# Fitting a minibinder to a SPOR domain

How can a small protein cover a hydrophobic patch ringed by charged side chains? This site, on a SPOR domain-containing protein from Rhodobacterales, combines nonpolar strand surface with several arginines and an aspartate. A 63-residue helical binder must suit both kinds of chemistry.

Target sequence: MKASLSAEDAAVTAAIDAVSRQLSAAVTREVPADTIPKGTRLVQLGAFDSPEIAREQWDKLNRRFAVYLGSKDRVVQKATSGGRVFYRLRAMGFEDIADARRFCSALVSEKADCIPVVTR

Starting binder: QNLASEFHRLAFEIAEYDIDEDVAEELYDAYFTLDLDDPKDRKKFKKMMQDVLKEVKEAAKNQ

In silico complex, binder last:
């Protein structure tokens, strides 16, 4: 029995994963934060100095976590705290709090920040 | 313990209760914007976590 079959399967899997990441990035939907109904379960992935930086971080996270993030909508929300303007990076598309928690547990277990939140 | 781990555990609890959204979001924003390796910022963040934990415990009693 030759181990080359296992190596060939790994190479095909890697190629499929690369294409999947590419397609997920190409179809990213962004939902304006002010259109999201109150009480919507989201997750927060970070906070950044500009919307461009937030979107760059989304792309990095989506390359790393395409299985989880590729089906979610990107939300970039301007916020002010202590006179400081910043941009929250959030994800939308969760059925309930348990869904959001499972998503965040997966990211946190891989040392990525993720916080379940709810819109008010 | 690990401050990030404690924060994420608290954040999961906040999501279950009707906590004042301004207070919760202030804590979340601080986590991402403060330099938690700086002792002054770390102390400030720990105080914020303690304050929110009190609100979570109160909300849990009313469930």
């Amino acid at each position: 029995m030759k181990a080359s079959l296992s190596a060939e399967d790994a190479a095909v899997t890697a190629a499929i994963d690369a294409v999947s990441r590419q397609l997920s990035a190409a179809v990213t939907r962004e939902v304006p934060a002010d259109t999201i109904p109150k009480g919507t379960r989201l997750v927060q992935l970070g906070a950044f100095d500009s919307p461009e930086i937030a979107r760059e971080q989304w792309d990095k996270l989506n390359r790393r976590f395409a299985v989880y993030l590729g089906s979610k909508d990107r939300v970039v929300q301007k916020a002010t705290s202590g006179g400081r303007v910043f941009y929250r990076l959030r994800a939308m598309g969760f059925e309930d709090i348990a869904d959001a928690r499972r998503f965040c547990s997966a990211l946190v277990s891989e040392k990525a920040d993720c916080i379940p939140v709810v819109t008010r | 313990q690990n401050l990030a781990s404690e924060f994420h555990r608290l954040a999961f609890e906040i999501a279950e209760y009707d906590i004042d959204e301004d207070v919760a979001e202030e804590l979340y924003d601080a986590y991402f914007t403060l330099d938690l390796d700086d002792p002054k910022d770390r102390k400030k963040f720990k105080k914020m976590m303690q304050d929110v934990l009190k609100e979570v415990k109160e909300a849990a009693k009313n469930q």

All structures and binding effects here come from computation, not measurement.

## Round 1

Is a variant with F7L, E13D and E25I predicted to bind more or less tightly than the start? Binder Phe7 packs on target Ile115, Glu13 grazes target Arg101, and Glu25 forms salt bridges with target Arg88 and Arg90.

Much less tightly, the prediction says, so the starting design stays. No reliable pose emerges to show which replacement is responsible.

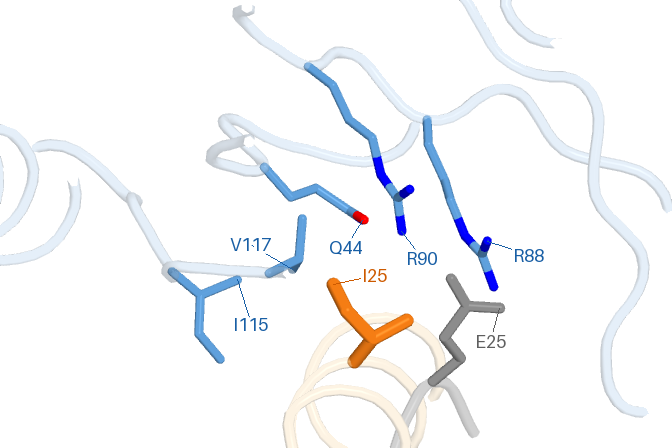
E25I near target Arg88 and Arg90, with old side chains gray, new ones orange and target residues blue. Throughout, dashed lines are the polar contacts of just the one model drawn; the text goes by what most predictions agree on, which may be fewer bonds.

## Round 2

Are H8E, E13D and I19L beneficial, detrimental or neutral? Binder His8 touches target Val108, Glu13 brushes target Arg101, and the Ile19 backbone hydrogen-bonds to target Arg120.

They are predicted to be detrimental and are dropped. The pose is uncertain, though a carboxylate may be a poor neighbor for the target's nonpolar valine.

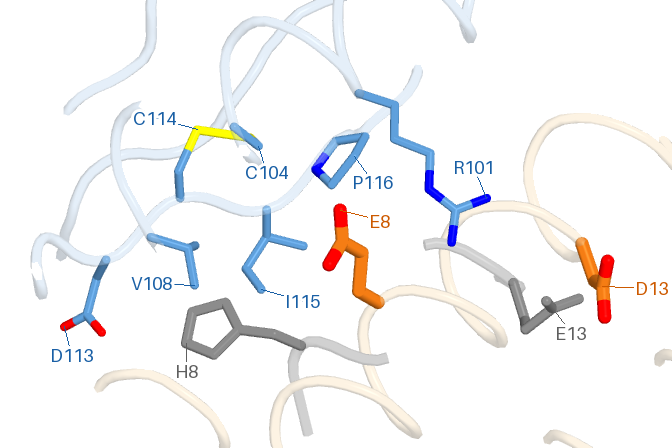
H8E and E13D with target Arg101, Val108 and Asp113.

## Round 3

How does predicted affinity respond to H8Y, F12D and D29W? Binder His8 meets target Val108. Binder Phe12 packs on target Cys104 and Pro116, its backbone bonding to Arg101. Binder Asp29 touches target Phe86 and pairs with Arg88.

It falls sharply, and the start is kept. There is no dependable pose, but bulky tryptophan at 29 cannot form the original salt bridge, which may contribute.

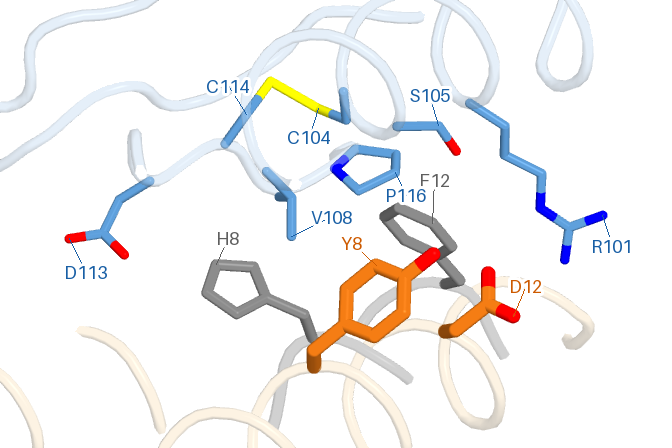
H8Y and F12D overlaid on the earlier pose, near target Arg101, Val108 and Pro116.

## Round 4

Would F12K, E16D and F32W strengthen or weaken modelled binding? Binder Phe12 and Glu16 both engage target Arg101, the latter through a salt bridge. Binder Phe32 covers target Gln44, Leu45, Gly46, Ala47, Asp113 and Ile115.

Modelled binding weakens, so none is retained. With no trustworthy pose, repulsion between lysine and arginine and crowding by tryptophan remain guesses.

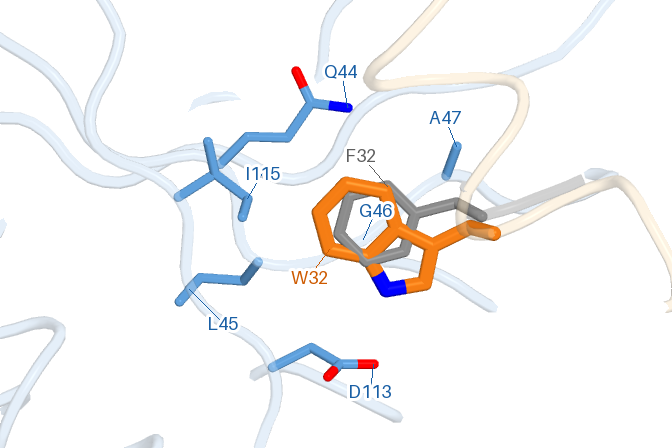
F32W against target Gln44 through Ala47, Asp113 and Ile115.

## Round 5

Do E25M, Y28F and Y31Q help, hurt or make no difference? Binder Glu25 pairs with target Arg88 and Arg90, Tyr28 lies on target Ile115 and Val117, and Tyr31 packs against and hydrogen-bonds to target Asp113.

They hurt predicted binding badly and are discarded. Both tyrosine hydroxyls and one ring disappear, but the pose is too uncertain to show what matters.

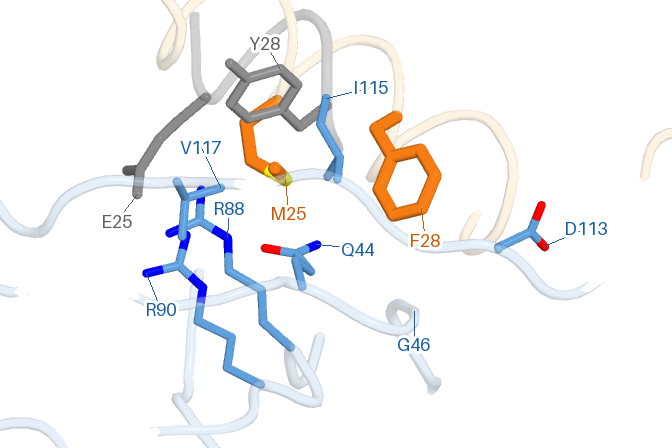
Y28F and E25M beside target Arg88, Arg90, Ile115 and Val117.

## Round 6

What happens to predicted affinity with A15W, D29W and F32I? Binder Ala15 touches target Ile97, its backbone bonding to Arg41. Binder Asp29 pairs with target Arg88, and Phe32 covers the target strand around Gly46.

It drops steeply, and the start remains the best design so far. No convincing pose appears; two bulky additions and the loss of a flat ring plausibly spoil the fit.

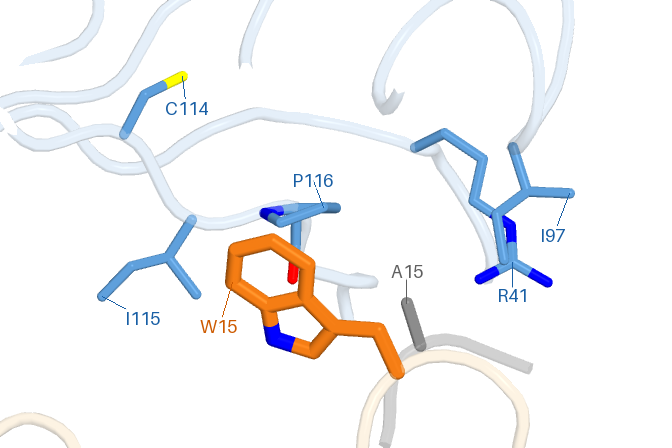
A15W overlaid on the earlier pose, near target Arg41, Ile97 and Pro116.

## Round 7

Is a variant with F12D, I14V and E16R expected to outdo the best design so far or fall behind it? Binder Phe12 contacts target Arg101, Cys104 and Pro116, Ile14 has no steady partner, and Glu16 pairs with target Arg101.

Predicted binding is far better, and all three carry forward into the best design so far. Binder Asp12 now forms the salt bridge to target Arg101, Arg16 packs against that arginine despite their like charges, and Val14 makes no lasting contact. Binder His8 also gains target Asp113. Relocating the acid may seat the first helix better, although no replacement is tested alone.

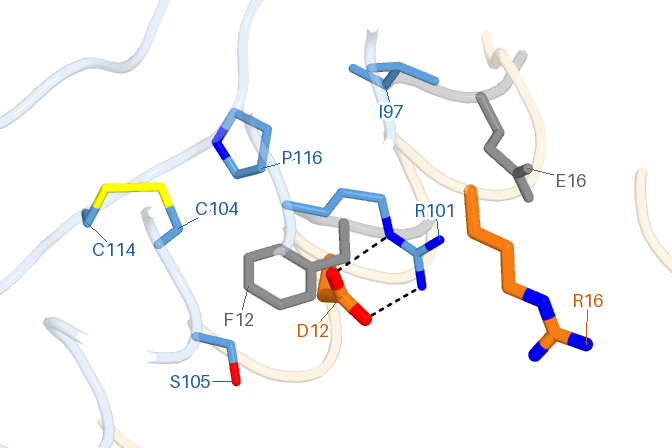
F12D and E16R around target Ile97, Arg101 and Pro116.

## Round 8

Are A15E, I19V and F32L favorable, unfavorable or neutral? Binder Ala15 now nestles against target Ile97, Arg101 and Pro116, Ile19 has no steady contact, and Phe32 covers the target strand around Gly46.

They are computed to be strongly unfavorable and are dropped. Binder Glu15 pairs with target Arg41 but leaves Arg101 and Pro116, while binder Leu32 loses target Leu45 and Ala47. The new salt bridge apparently cannot offset poorer packing.

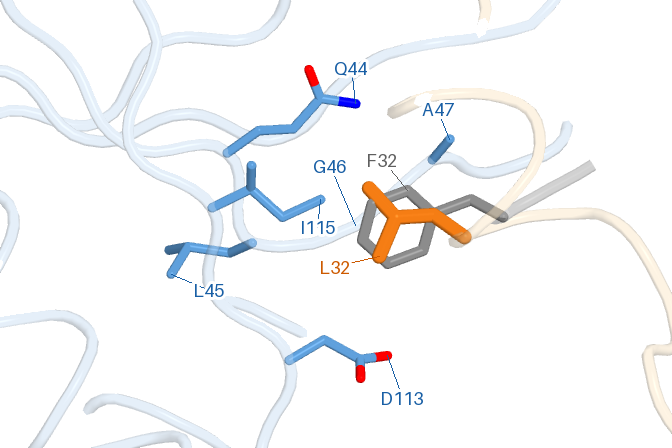
F32L beside target Leu45, Gly46, Ala47 and Ile115.

## Round 9

Which way does predicted affinity move with A15E, D18E and D22E? Binder Ala15 sits against target Ile97, Arg101 and Pro116, Asp18 lacks a steady partner, and Asp22 pairs with target Arg120.

It falls, so round 7's design stays. Binder Glu15 moves to target Val117, Val118 and Arg120, Glu18 barely reaches that arginine, and Glu22 loses it. Binder His8 leaves target Val108 and Asp113, suggesting that a long side chain at 15 displaces the helix.

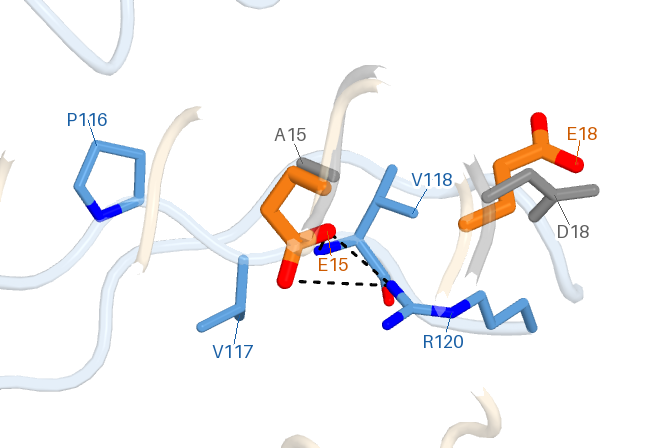
A15E and D18E near target Val117, Val118 and Arg120, with both binders overlaid.

## Round 10

Would E25N, F32L and T33F tighten or loosen computed binding? Binder Glu25 now pairs with target Arg88 and Arg120, and Phe32 covers the target strand. Binder Thr33 touches target Phe86, its backbone bonding to Arg84.

Binding is predicted to loosen, and none is kept. Binder Asn25 touches target Arg88 and hydrogen-bonds to Arg90, while binder Phe33 reaches only target Arg84. Leucine at 32 again misses target Leu45 and Ala47, a likely cost.

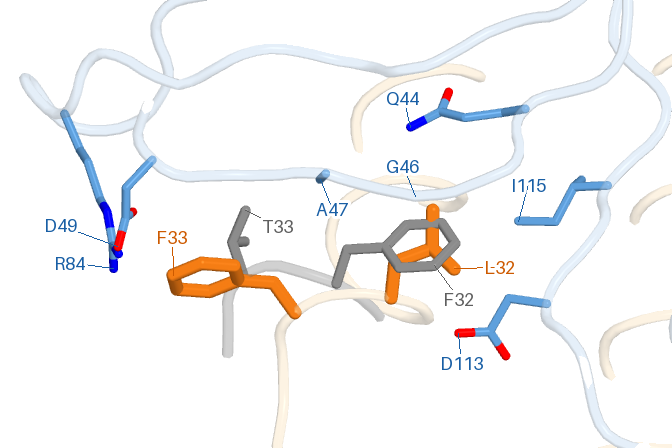
F32L and T33F near target Gly46, Ala47 and Arg84.

## Round 11

Are H8Y, D29S and F32L a benefit, a detriment or neither? Binder His8 touches target Val108 and hydrogen-bonds to Asp113. Binder Asp29 pairs with target Arg88, and Phe32 rests on the target strand.

The prediction is a large detriment, so they are discarded. The binder docks differently, with Tyr8 on target Ala15 and Ala18, Leu32 on target Asn62 and Arg63, and Ser29 unpartnered. Altering three anchors probably leaves too little to hold the original pose.

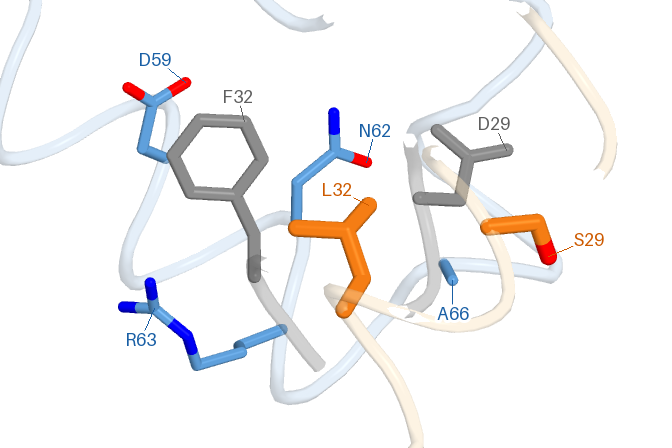
F32L and D29S near target Asn62 and Arg63, with both binders overlaid.

## Round 12

How does predicted affinity change with R16E, E21R and Y31H? Binder Arg16 lies against target Arg101, Glu21 touches target Val117 and Val118, and Tyr31 bonds to target Asp113.

It falls a long way, leaving the best design so far unchanged. The pose changes: binder Arg21 meets target Val27 and Arg29, His31 meets target Ser20, and Glu16 has no steady partner. A positive charge at 21 may be unwelcome among the original site's arginines.

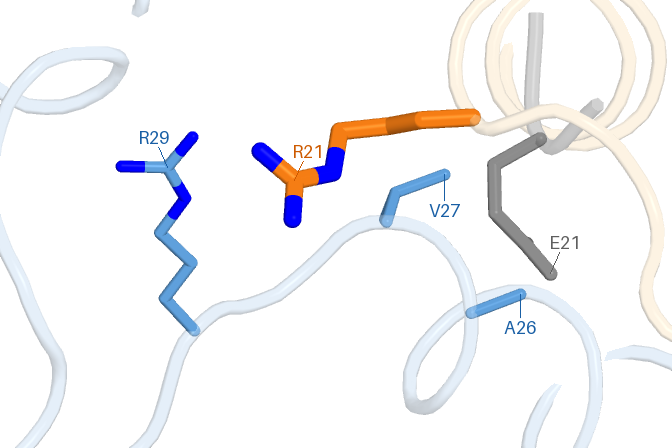
E21R near target Ala26, Val27 and Arg29, with both binders overlaid.

## Round 13

With D12L, Y28R and F32L, is the binder expected to hold the target more firmly or more weakly? Binder Asp12 pairs with target Arg101, Tyr28 covers target Ile115 and Val117, and Phe32 lies alongside on the target strand.

Far more weakly, by prediction, and all are dropped. No credible pose remains, perhaps because a salt bridge and two rings vanish while a charge lands on nonpolar surface.

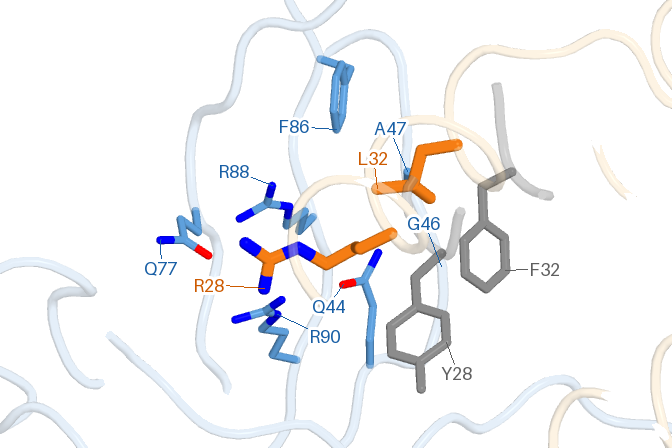
F32L and Y28R overlaid on the earlier pose, near target Gln44, Phe86 and Arg88.

## Round 14

Are D18E, E25M and T33F helpful, harmful or neutral? Binder Asp18 has no steady contact, Glu25 pairs with target Arg88 and Arg120, and Thr33 meets target Arg84 and Phe86.

They are predicted to help, and all three enter the best design so far. The longer binder Glu18 pairs with target Arg41 and touches Ile97. Binder Met25 packs on target Arg88, and Phe33 spreads across target Ala47, Phe48, Arg84 and Phe86. These gains plausibly outweigh the lost salt bridges, and keeping binder Phe32 may help seat the neighboring ring.

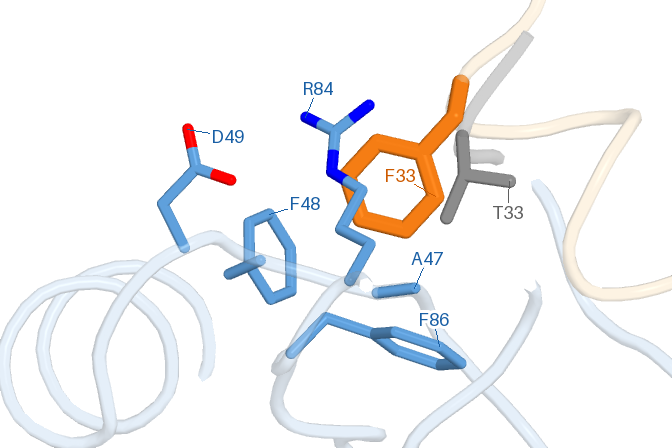
T33F among target Ala47, Phe48, Arg84 and Phe86.

## Round 15

What do A15E, I19V and D20P do to predicted affinity? Binder Ala15 touches target Ile97, Arg101 and Pro116, Ile19 has no steady partner, and Asp20 now pairs with target Arg120.

It declines sharply, so round 14's design stays. Binder Glu15 reaches target Arg41, but Pro20 loses target Arg120 and binder His8 loses both its partners. Glutamate at 15 again seems to unsettle the first helix, and proline may constrain the loop.

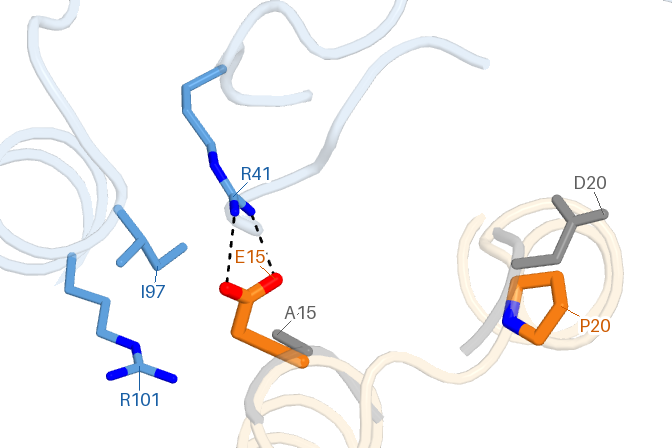
A15E and D20P with target Arg41, Ile97 and Arg101.

## Round 16

Would R9E, M25N and F32L improve or impair predicted binding? Binder Arg9 makes no steady contact, Met25 packs on target Arg88, and Phe32 covers target Leu45 through Ala47, Asp113 and Ile115.

Modelled binding is greatly impaired, and none is kept. Binder Glu9 finds no partner, and Asn25 adds a hydrogen bond to target Arg90. Binder Leu32 gains target Gln44 but loses Leu45 and Ala47, suggesting that a flat ring covers this strand better.

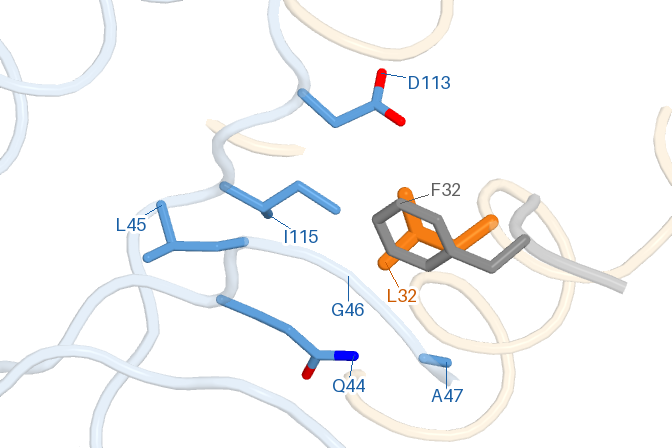
F32L against target Gln44 through Ala47 and Ile115.

## Round 17

Are A15L, E18G and D20E beneficial, detrimental or neutral? Binder Ala15 contacts target Ile97, Arg101 and Pro116, Glu18 pairs with target Arg41, and Asp20 with target Arg120.

They are predicted to be highly detrimental and are dropped. Binder Leu15 trades target Arg101 for Val117, Gly18 loses its contacts, and Glu20 touches target Arg120 without a salt bridge. Two lost charge pairs and extra bulk at 15 could explain the decline.

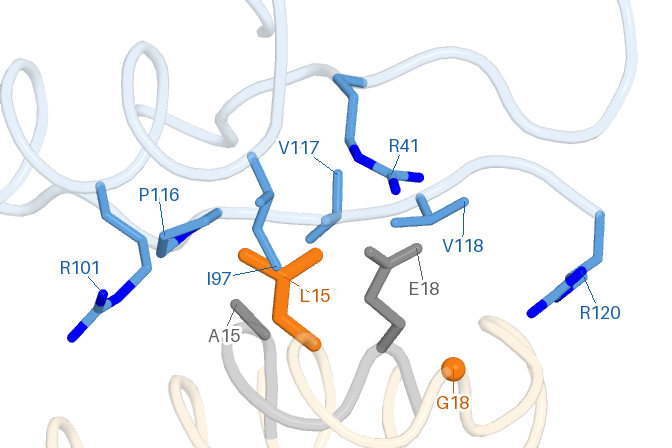
A15L and E18G near target Arg41, Ile97, Arg101 and Val117.

## What this target wants

The best design overall comes from round 14. It carries F12D, I14V, E16R, D18E, E25M and T33F, has a confidently modelled interface, and is predicted to bind far better than the start.

Final binder: QNLASEFHRLADEVARYEIDEDVAMELYDAYFFLDLDDPKDRKKFKKMMQDVLKEVKEAAKNQ

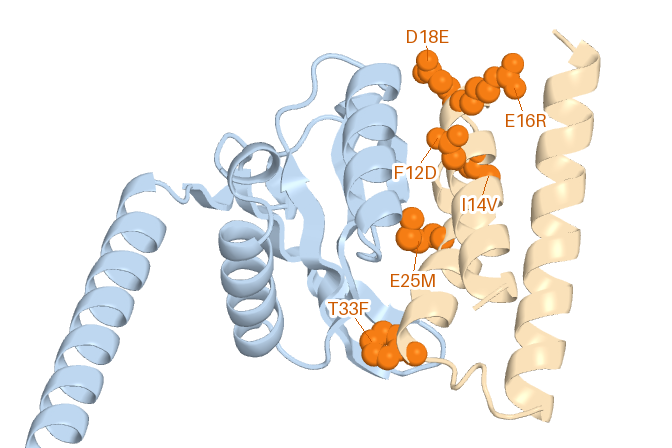
The final complex, with the target pale blue, the binder pale orange and replaced side chains as orange spheres.

Because replacements come in groups, individual preferences are inferences. The predictions favor an aromatic core: binder Phe7 and Tyr28 on target Ile115, Phe32 across the target strand at Gly46, and Phe33 beside target Phe48 and Phe86. Binder His8 and Tyr31 supply hydrogen bonds to target Asp113.

Around that core, they favor acids at binder positions 12, 18, 20, 21 and 29, facing target Arg101, Arg41, Arg120, Arg90 and Arg88 respectively. Not every arginine contact needs an acid, since binder Arg16 and Met25 simply pack against them.

The predictions argue against enlarging binder Ala15, replacing Phe32, or putting positive charge at 21 or 28. An extra salt bridge appears to be worth little if it costs close packing.